# Nanobody variants against the putative HTH-type transcriptional regulator YgaV

Target, YgaV from Desulfuromonadia: MTVEMPNEAVFRQQALILRILGHPVRLRIVAGLSGRCSCVKEIWECLGLPQAVVSQHLKVMKDNGILEARRDGTRVCYSLRNPQLAEMVKLLPLDR

Starting nanobody, numbered sequentially along the chain: EVQLVESGGGLVQAGGSLRLSCVASGIGASLDLMAWYRQPPGNERDWVATIDKDAALYADSVKGRFTVSRDNAKNTLYLQMNSLEPEDTATYYCWDLDREIWGQGTLVTVSS

This is the structural model for those sequences.
């Protein structure tokens, strides 16, 4: 039986995705997505941050496969692309 | 205080290659979680690639043609661009995902 390490490239790529999520603003965005703060205007209002700053973080997470965007009428709204990642974020003690 | 400066842009014919550099300088400067973006004339900035010291992610439009790399001793991020197409014409920026700072950009023009 050949014992090989798991695909290191896969682990490195997943670690990179988690590091991208591991920014305070990006984490606050993701934590808010399960509530009322899932569309662009709602997100920046909930966070109290300039729209340009929030939009860049959303773009970063969408581009790197963390978030997916959807249109809801004239609005753009976001959700986590990986449901397993969404479950992990729910386990974090973010509302203390 | 930390600054990012891109260089290496220029005019190149379709099918050609070019290597861009992004140097981080200033007190406490180091490369960690970095990205390359590009802005075609009259358009929004498009994501190209994201890299840390262990791995890279690429946009589908550049996968197989572009390679990011880094030299930590020189605080320099590289973008090797091969098989260039006119659609790759853009100003290329590096971006520090943690510090949230952009470089000034370097123009790449690909002629047919």
């Amino acid at each position: 039986m050949t014992v090989e390490m798991p695909n290191e490239a896969v682990f490195r790529q997943q670690a990179l995705i988690l590091r991208i999520l591991g920014h305070p603003v990006r984490l606050r965005i993701v934590a808010g997505l399960s509530g009322r703060c899932s569309c662009v205007k709602e997100i920046w209002e909930c966070l109290g941050l300039p729209q340009a700053v929030v939009s860049q973080h959303l773009k970063v997470m969408k581009d790197n496969g963390i978030l997916e965007a959807r249109r809801d009428g004239t609005r753009v709204c976001y959700s986590l692309r990986n449901p397993q990642l969404a479950e992990m974020v729910k386990l974090l003690p973010l509302d203390r | 205080e930390v600054q990012l400066v891109e260089s290496g842009g220029g005019l190149v014919q379709a099918g050609g290659s070019l290597r861009l550099s992004c140097v981080a300088s200033g007190i406490g400067a180091s490369l960690d979680l970095m990205a390359w973006y590009r802005q075609p004339p009259g358009n929004e900035r498009d994501w190209v690639a994201t890299i840390d010291k262990d791995a890279a992610l690429y946009a589908d439009s550049v996968k197989g043609r572009f390679t990011v790399s880094r030299d930590n001793a020189k605080n320099t991020l590289y973008l090797q661009m091969n098989s260039l197409e006119p659609e790759d014409t853009a100003t290329y920026y590096c971006w520090d995902l943690d510090r949230e700072i952009w470089g000034q950009g370097t123009l790449v023009t690909v002629s047919s």

All structures and outcomes here are computed predictions, and none has been tested experimentally.

## CDR1 and CDR2, facing the target's R12 to I20

L33D, in CDR1, is predicted to reduce binding sharply relative to the starting design. L33 rests against the target's R19 and I20, whereas with aspartate the nanobody cannot be placed reliably. A carboxylate might seem a good partner for arginine, but the site probably needs leucine's nonpolar surface against I20 and the arginine's aliphatic stem. The starting sequence remains the working design.

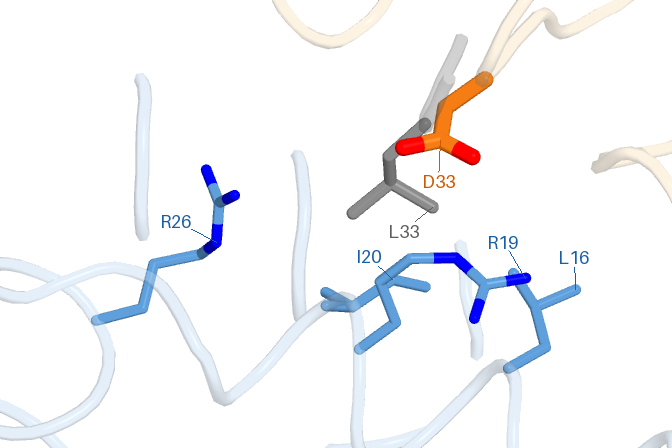
L33D near the target's R19 and I20, with the old side chain gray, the new one orange and target residues blue. Only one of the repeated predictions is pictured each time, with dashes for its possible hydrogen bonds; only those that persist from model to model count as bonds in the text.

The D54W variant, in CDR2, should bind about as well as the working design. Tryptophan lies against the target's R12, as aspartate did. Elsewhere, the binder's Y37 gains a hydrogen bond to the target's D63, while binder L57, L97 and E100 lose interactions with target N64, R26 and H23, respectively. The large ring brings no apparent net benefit and is not kept.

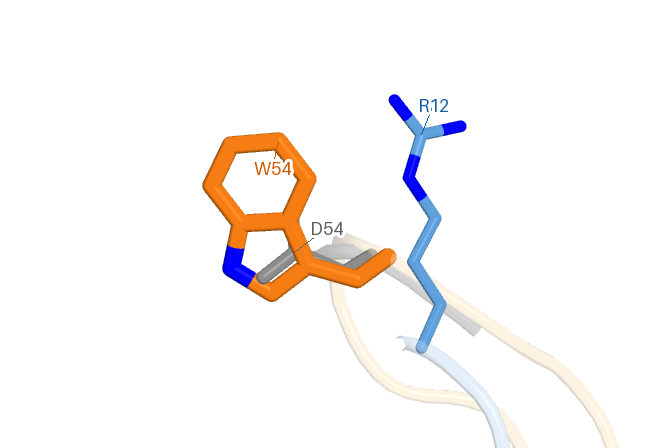
D54W beside the target's R12.

L57Q, also in CDR2, is a predicted improvement. Leucine touches the target's L16 and N64; glutamine keeps the L16 contact and hydrogen-bonds to N64. It seems to suit this mixed surface, offering methylene groups to the leucine and an amide to the asparagine. L57Q enters the working design.

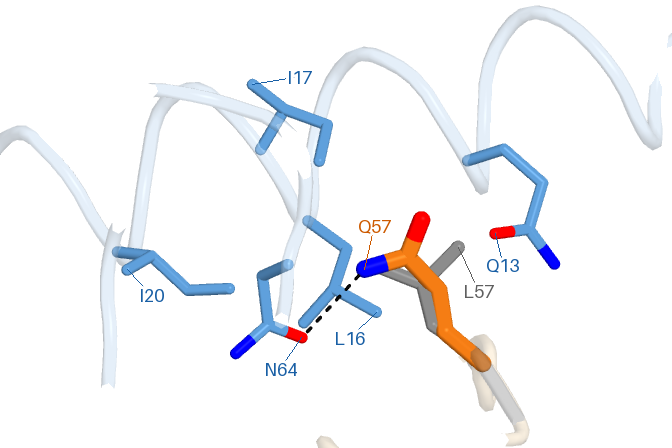
L57Q with the target's L16, I20 and N64.

With A55V in CDR2, modelled association is less favorable than for the working design. Valine meets the same target residues as alanine, R12 and L16. However, the binder's D32 loses its salt bridge to target R19, and binder D52 and L97 lose contact with target L16 and I20. The branched side chain may nudge the nanobody away from the helix, so A55 stays.

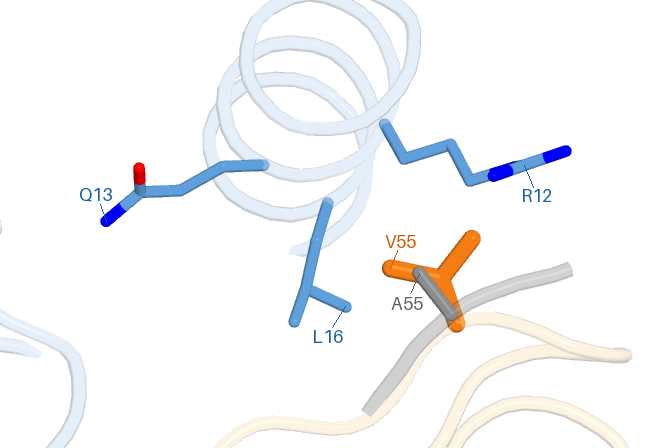
A55V with the target's R12, Q13 and L16.

D32E, in CDR1, does essentially nothing to predicted binding. Aspartate forms a salt bridge with the target's R19, which the longer glutamate only grazes, and the binder's D52 and L97 again lose their contacts with target L16 and I20. This salt bridge appears dispensable. The working design keeps D32.

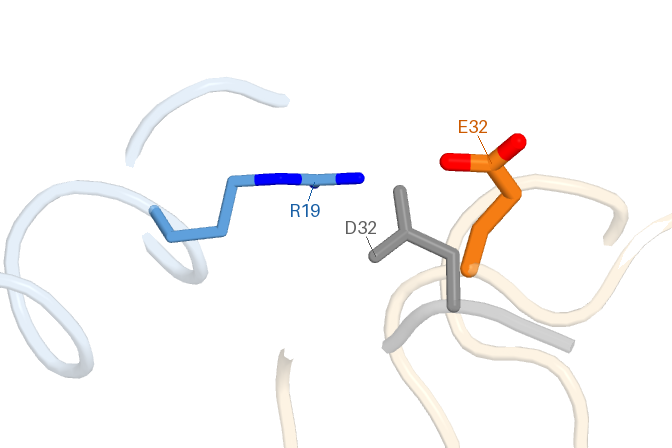
D32E beside the target's R19.

L33D, now in the design carrying Q57, should bind far less tightly than the working design. Leucine's contacts with the target's R19 and I20 again give way to an uncertain placement. The added hydrogen bond in CDR2 seemingly cannot make up for a charge at this nonpolar spot, and L33 stays.

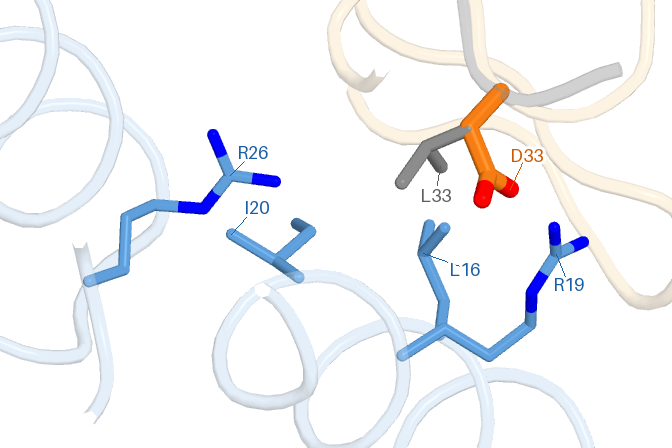
L33D laid onto the earlier design's pose, near the target's R19 and I20.

For D52G, in CDR2, the prediction is an improvement. Aspartate touches the target's L16 and forms a salt bridge with R19, while glycine only brushes L16. The binder's L97 also loses contact with target I20, so the contacts do not explain the gain. Glycine may relax the loop or spare the cost of holding a charge beside a leucine. D52G is carried forward.

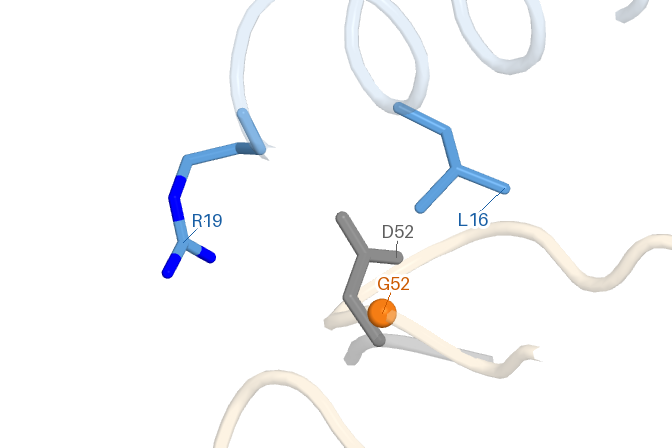
D52G with the target's L16 and R19.

## Binder positions around the target's I20, V60 and N64

For the binder carrying L97F in CDR3, association is computed to be strongly disfavored relative to the working design. L97 touches the target's V60 and makes a backbone hydrogen bond to R26. With phenylalanine, no dependable binding arrangement emerges. The ring is nonpolar too, so its size or rigidity is the likelier problem. L97 stays.

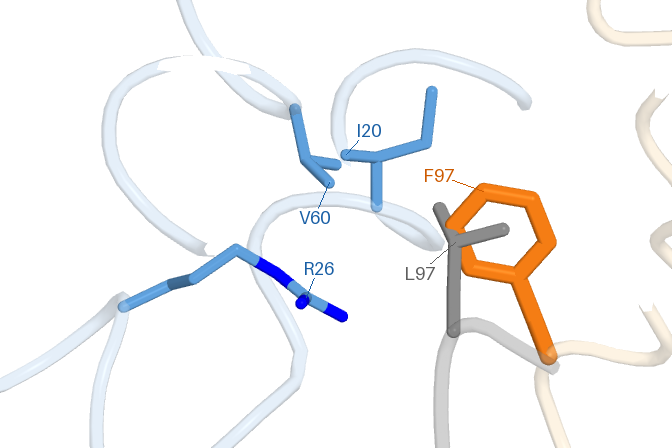
L97F with the target's I20, R26 and V60.

L33W, in CDR1, greatly reduces predicted binding. Leucine fits against the target's R19 and I20, but the tryptophan variant has no well-defined position on the target. Hydrophobicity alone seems insufficient here, perhaps because the indole is too bulky. The replacement is dropped.

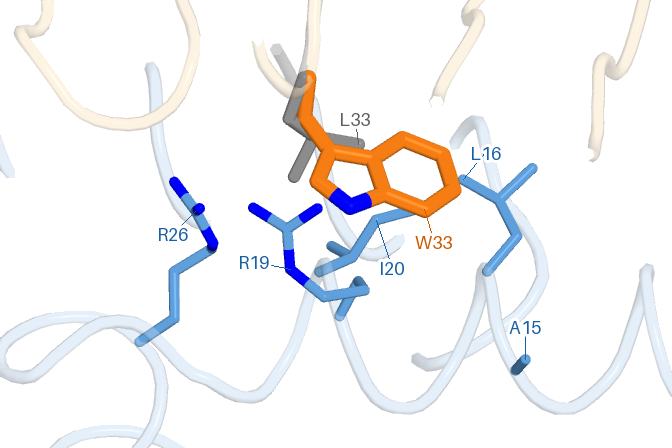
L33W overlaid on the earlier design's pose, near the target's L16, R19 and I20.

The T50V variant, in CDR2, should bind much more weakly than the working design. Threonine both contacts the target's N64 and hydrogen-bonds to it, whereas valine leaves the complex poorly defined. The two side chains are nearly the same shape, which points to the hydroxyl as the important feature. T50 stays.

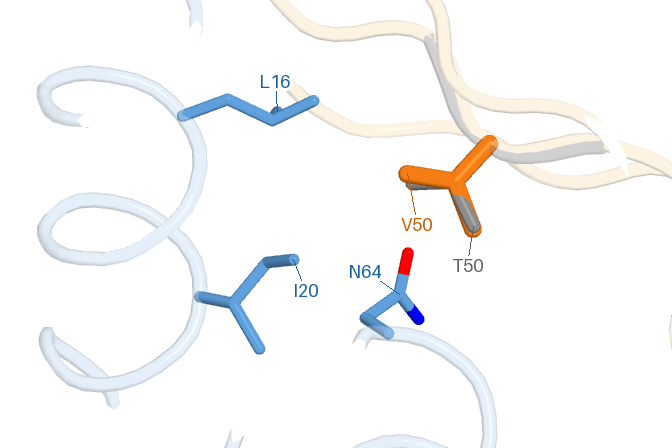
T50V overlaid on the earlier design's pose, with the target's L16, I20 and N64.

## The CDR2 loop with CDR1 and CDR3

K53E and D54L in CDR2, together with L97F in CDR3, are a predicted setback. Neither lysine nor glutamate at binder position 53 holds a lasting target contact, and L54 lies against the target's R12 as aspartate did. F97 touches target I20 and V60 but lacks leucine's backbone hydrogen bond to R26. Its earlier result makes L97F the likely culprit, though this variant does not isolate it. The combination is not kept.

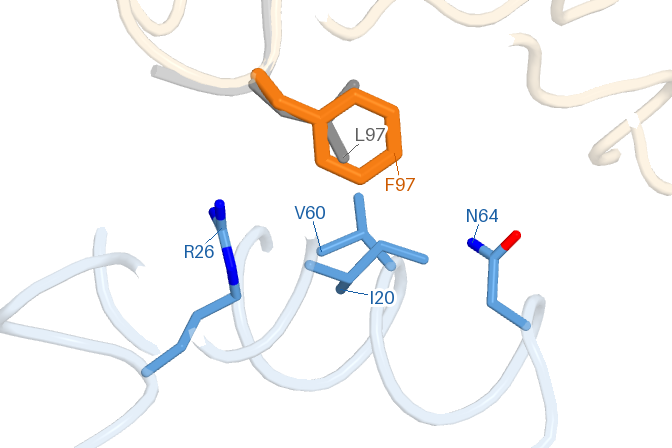
L97F, from the combined variant, with the target's I20, R26, V60 and N64.

With L31V in CDR1 alongside K53E and D54L, predicted association is more favorable than for the working design. Binder position 31 makes no persistent target contact before or after. E53 now forms a salt bridge with the target's R19, while the binder's D32 loses its own. L54 stays against target R12, and the binder's L97 regains target I20.

Exchanging lysine for glutamate plausibly suits this arginine-bearing surface, and leucine can lie along an arginine's stem. Still, no single replacement can be given the credit. All three join the working design.

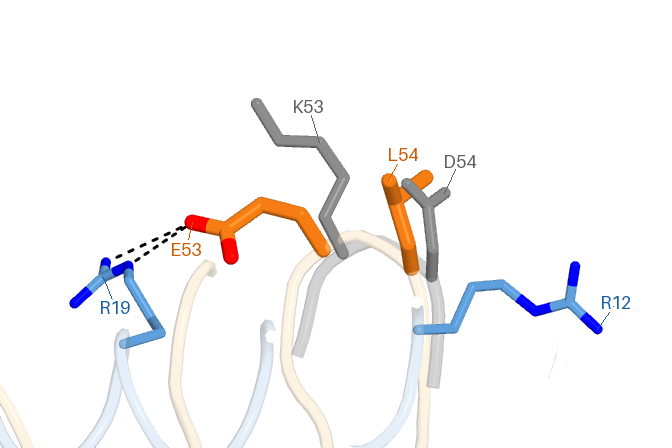
K53E and D54L with the target's R12 and R19.

## CDR3 and CDR1 beside the target's I20 and V60

L97K is expected to weaken binding severely. Leucine contacts the target's I20 and V60, with its backbone bonded to R26, while the lysine variant finds no reliable placement. A positive charge among nonpolar side chains and near an arginine is probably costly. L97 stays.

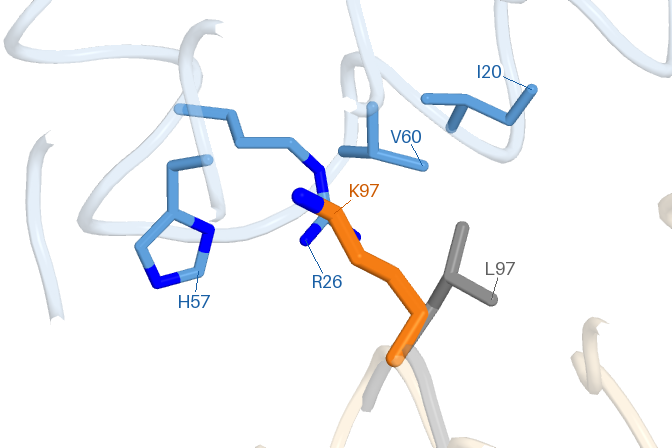
L97K laid onto the earlier design's pose, with the target's I20, R26, H57 and V60.

The variant combining L33Q in CDR1, E53D in CDR2 and W95N in CDR3 should bind far less tightly than the working design. Beforehand, L33 meets the target's R19 and I20, E53 pairs with R19, and W95 covers Q56 and V60. Afterward, the nanobody's position is uncertain. Losing nonpolar surface and shortening the acidic side chain could both matter, but their effects cannot be separated. None is retained.

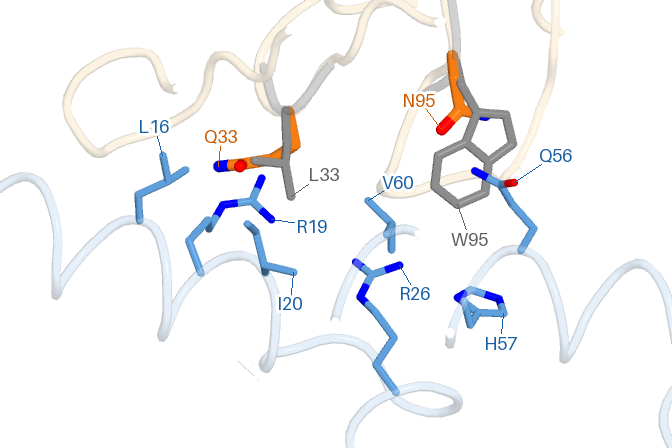
L33Q and W95N overlaid on the earlier design's pose, with the target's R19, I20, Q56 and V60.

## Binder positions 57, 33 and 97, from the target's L16 to N64

Q57S, in CDR2, is a computed setback. Serine keeps the hydrogen bond to the target's N64 but loses glutamine's contact with L16. The bond alone seems insufficient without a side chain long enough to reach both residues. Q57 stays.

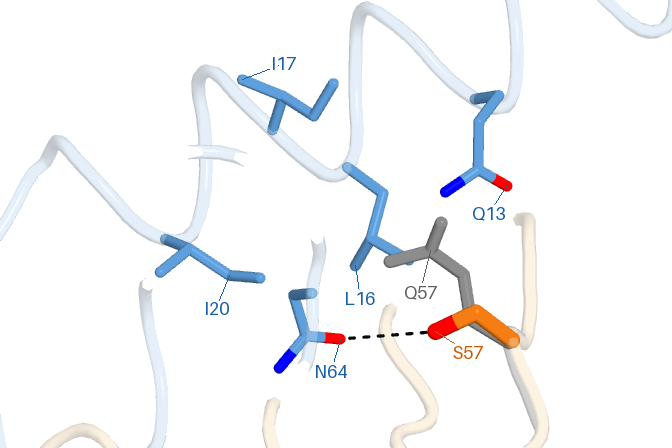
Q57S with the target's L16, I20 and N64.

For the binder carrying L33N in CDR1, modelled association is strongly disfavored. Leucine's contacts with the target's R19 and I20 give way to an ill-defined complex. Asparagine is close to leucine in size and uncharged, suggesting that polarity is enough to disrupt this site. The working design is unchanged.

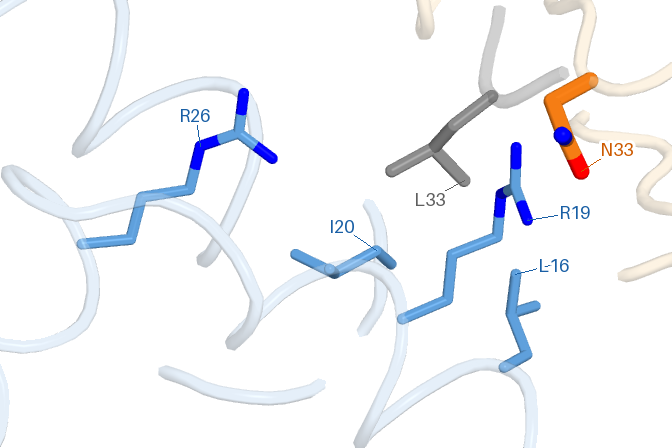
L33N with the target's L16, R19, I20 and R26.

Q57L, which restores the original CDR2 residue, markedly reduces predicted binding. Leucine touches the target's L16 and N64 but cannot make glutamine's hydrogen bond. Together with the serine variant, this suggests that the position needs both nonpolar contact and a polar tip. Q57 is retained.

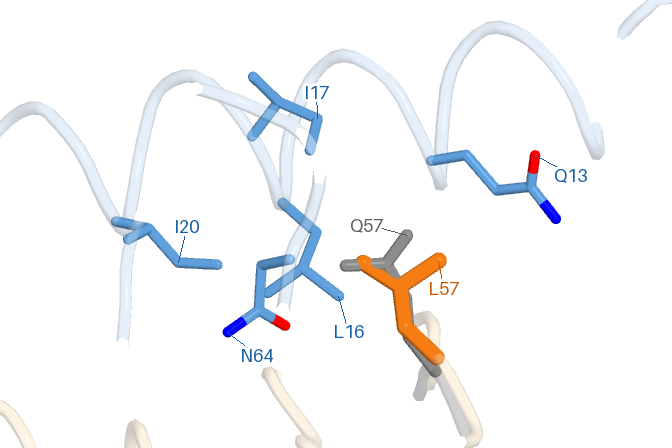
Q57L with the target's L16, I20 and N64.

The L97Y variant, in CDR3, should bind much less tightly than the working design. Tyrosine keeps the contact with the target's V60 and adds a hydrogen bond to N64, but gives up I20 and the backbone bond to R26. The binder's T50 gains contact with target L16, while binder W47 loses target N64, and binder D98 and E100 each lose an interaction with target H23. The ring seems to shift CDR3 at a cost the new bond cannot repay. L97 stays.

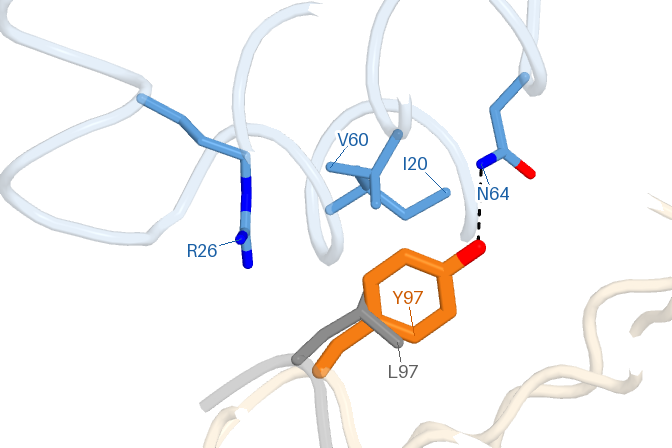
L97Y with the target's I20, R26, V60 and N64.

L33P, in CDR1, is a large predicted setback. With proline in place of the leucine that meets the target's R19 and I20, no trustworthy complex is obtained. Proline is nonpolar, but it has less reach and may distort the backbone. It is not adopted.

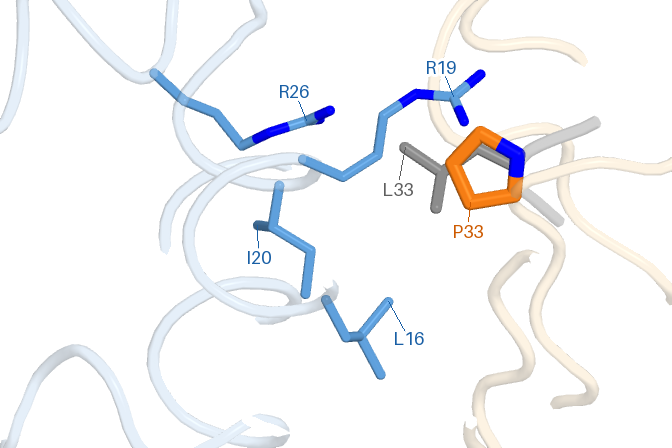
L33P with the target's L16, R19, I20 and R26.

## The assembled interface

The best design carries L31V, D52G, K53E, D54L and L57Q. It is predicted to bind far better than the starting nanobody, with moderate confidence in the modelled interface.

Final sequence: EVQLVESGGGLVQAGGSLRLSCVASGIGASVDLMAWYRQPPGNERDWVATIGELAAQYADSVKGRFTVSRDNAKNTLYLQMNSLEPEDTATYYCWDLDREIWGQGTLVTVSS

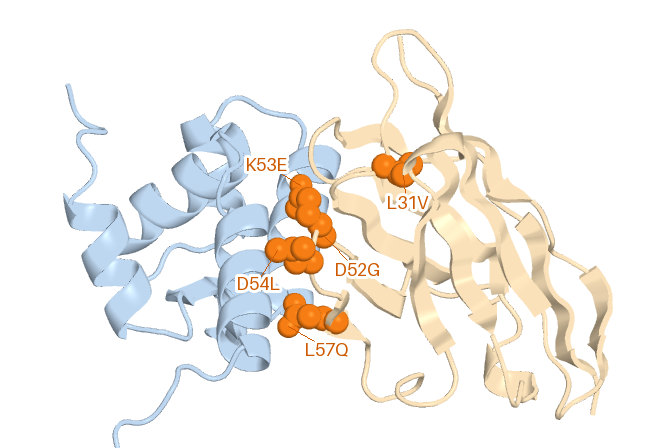
The final complex, with the target pale blue, the binder pale orange and side chains that differ from the start as orange spheres.

Against this target, the predictions favor leucine at binder positions 33 and 97, covering the target's I20, V60 and the stem of R19. They also favor hydrogen-bonding partners for target N64: threonine at binder position 50 and glutamine at 57, which also reaches target L16. Small residues suit binder positions 52 and 55 beside L16. An acidic E53 facing target R19 and a nonpolar L54 against target R12 are supported only as a group with V31.

Other modelled contacts were never varied individually. In CDR3, the binder's W95 covers target Q56 and V60, D98 engages R19 and H23, and E100 engages H23 and H57. Framework residues Y37, R45, W47 and W102 meet the target between Q56 and N64.

The predictions argue against polar residues, tryptophan or proline at binder position 33, aromatic rings or lysine at 97, valine at 50 or 55, and serine or leucine at 57. Overall, they favor well-fitting nonpolar side chains and hydrogen bonds to the target's N64 over keeping every salt bridge to its R19.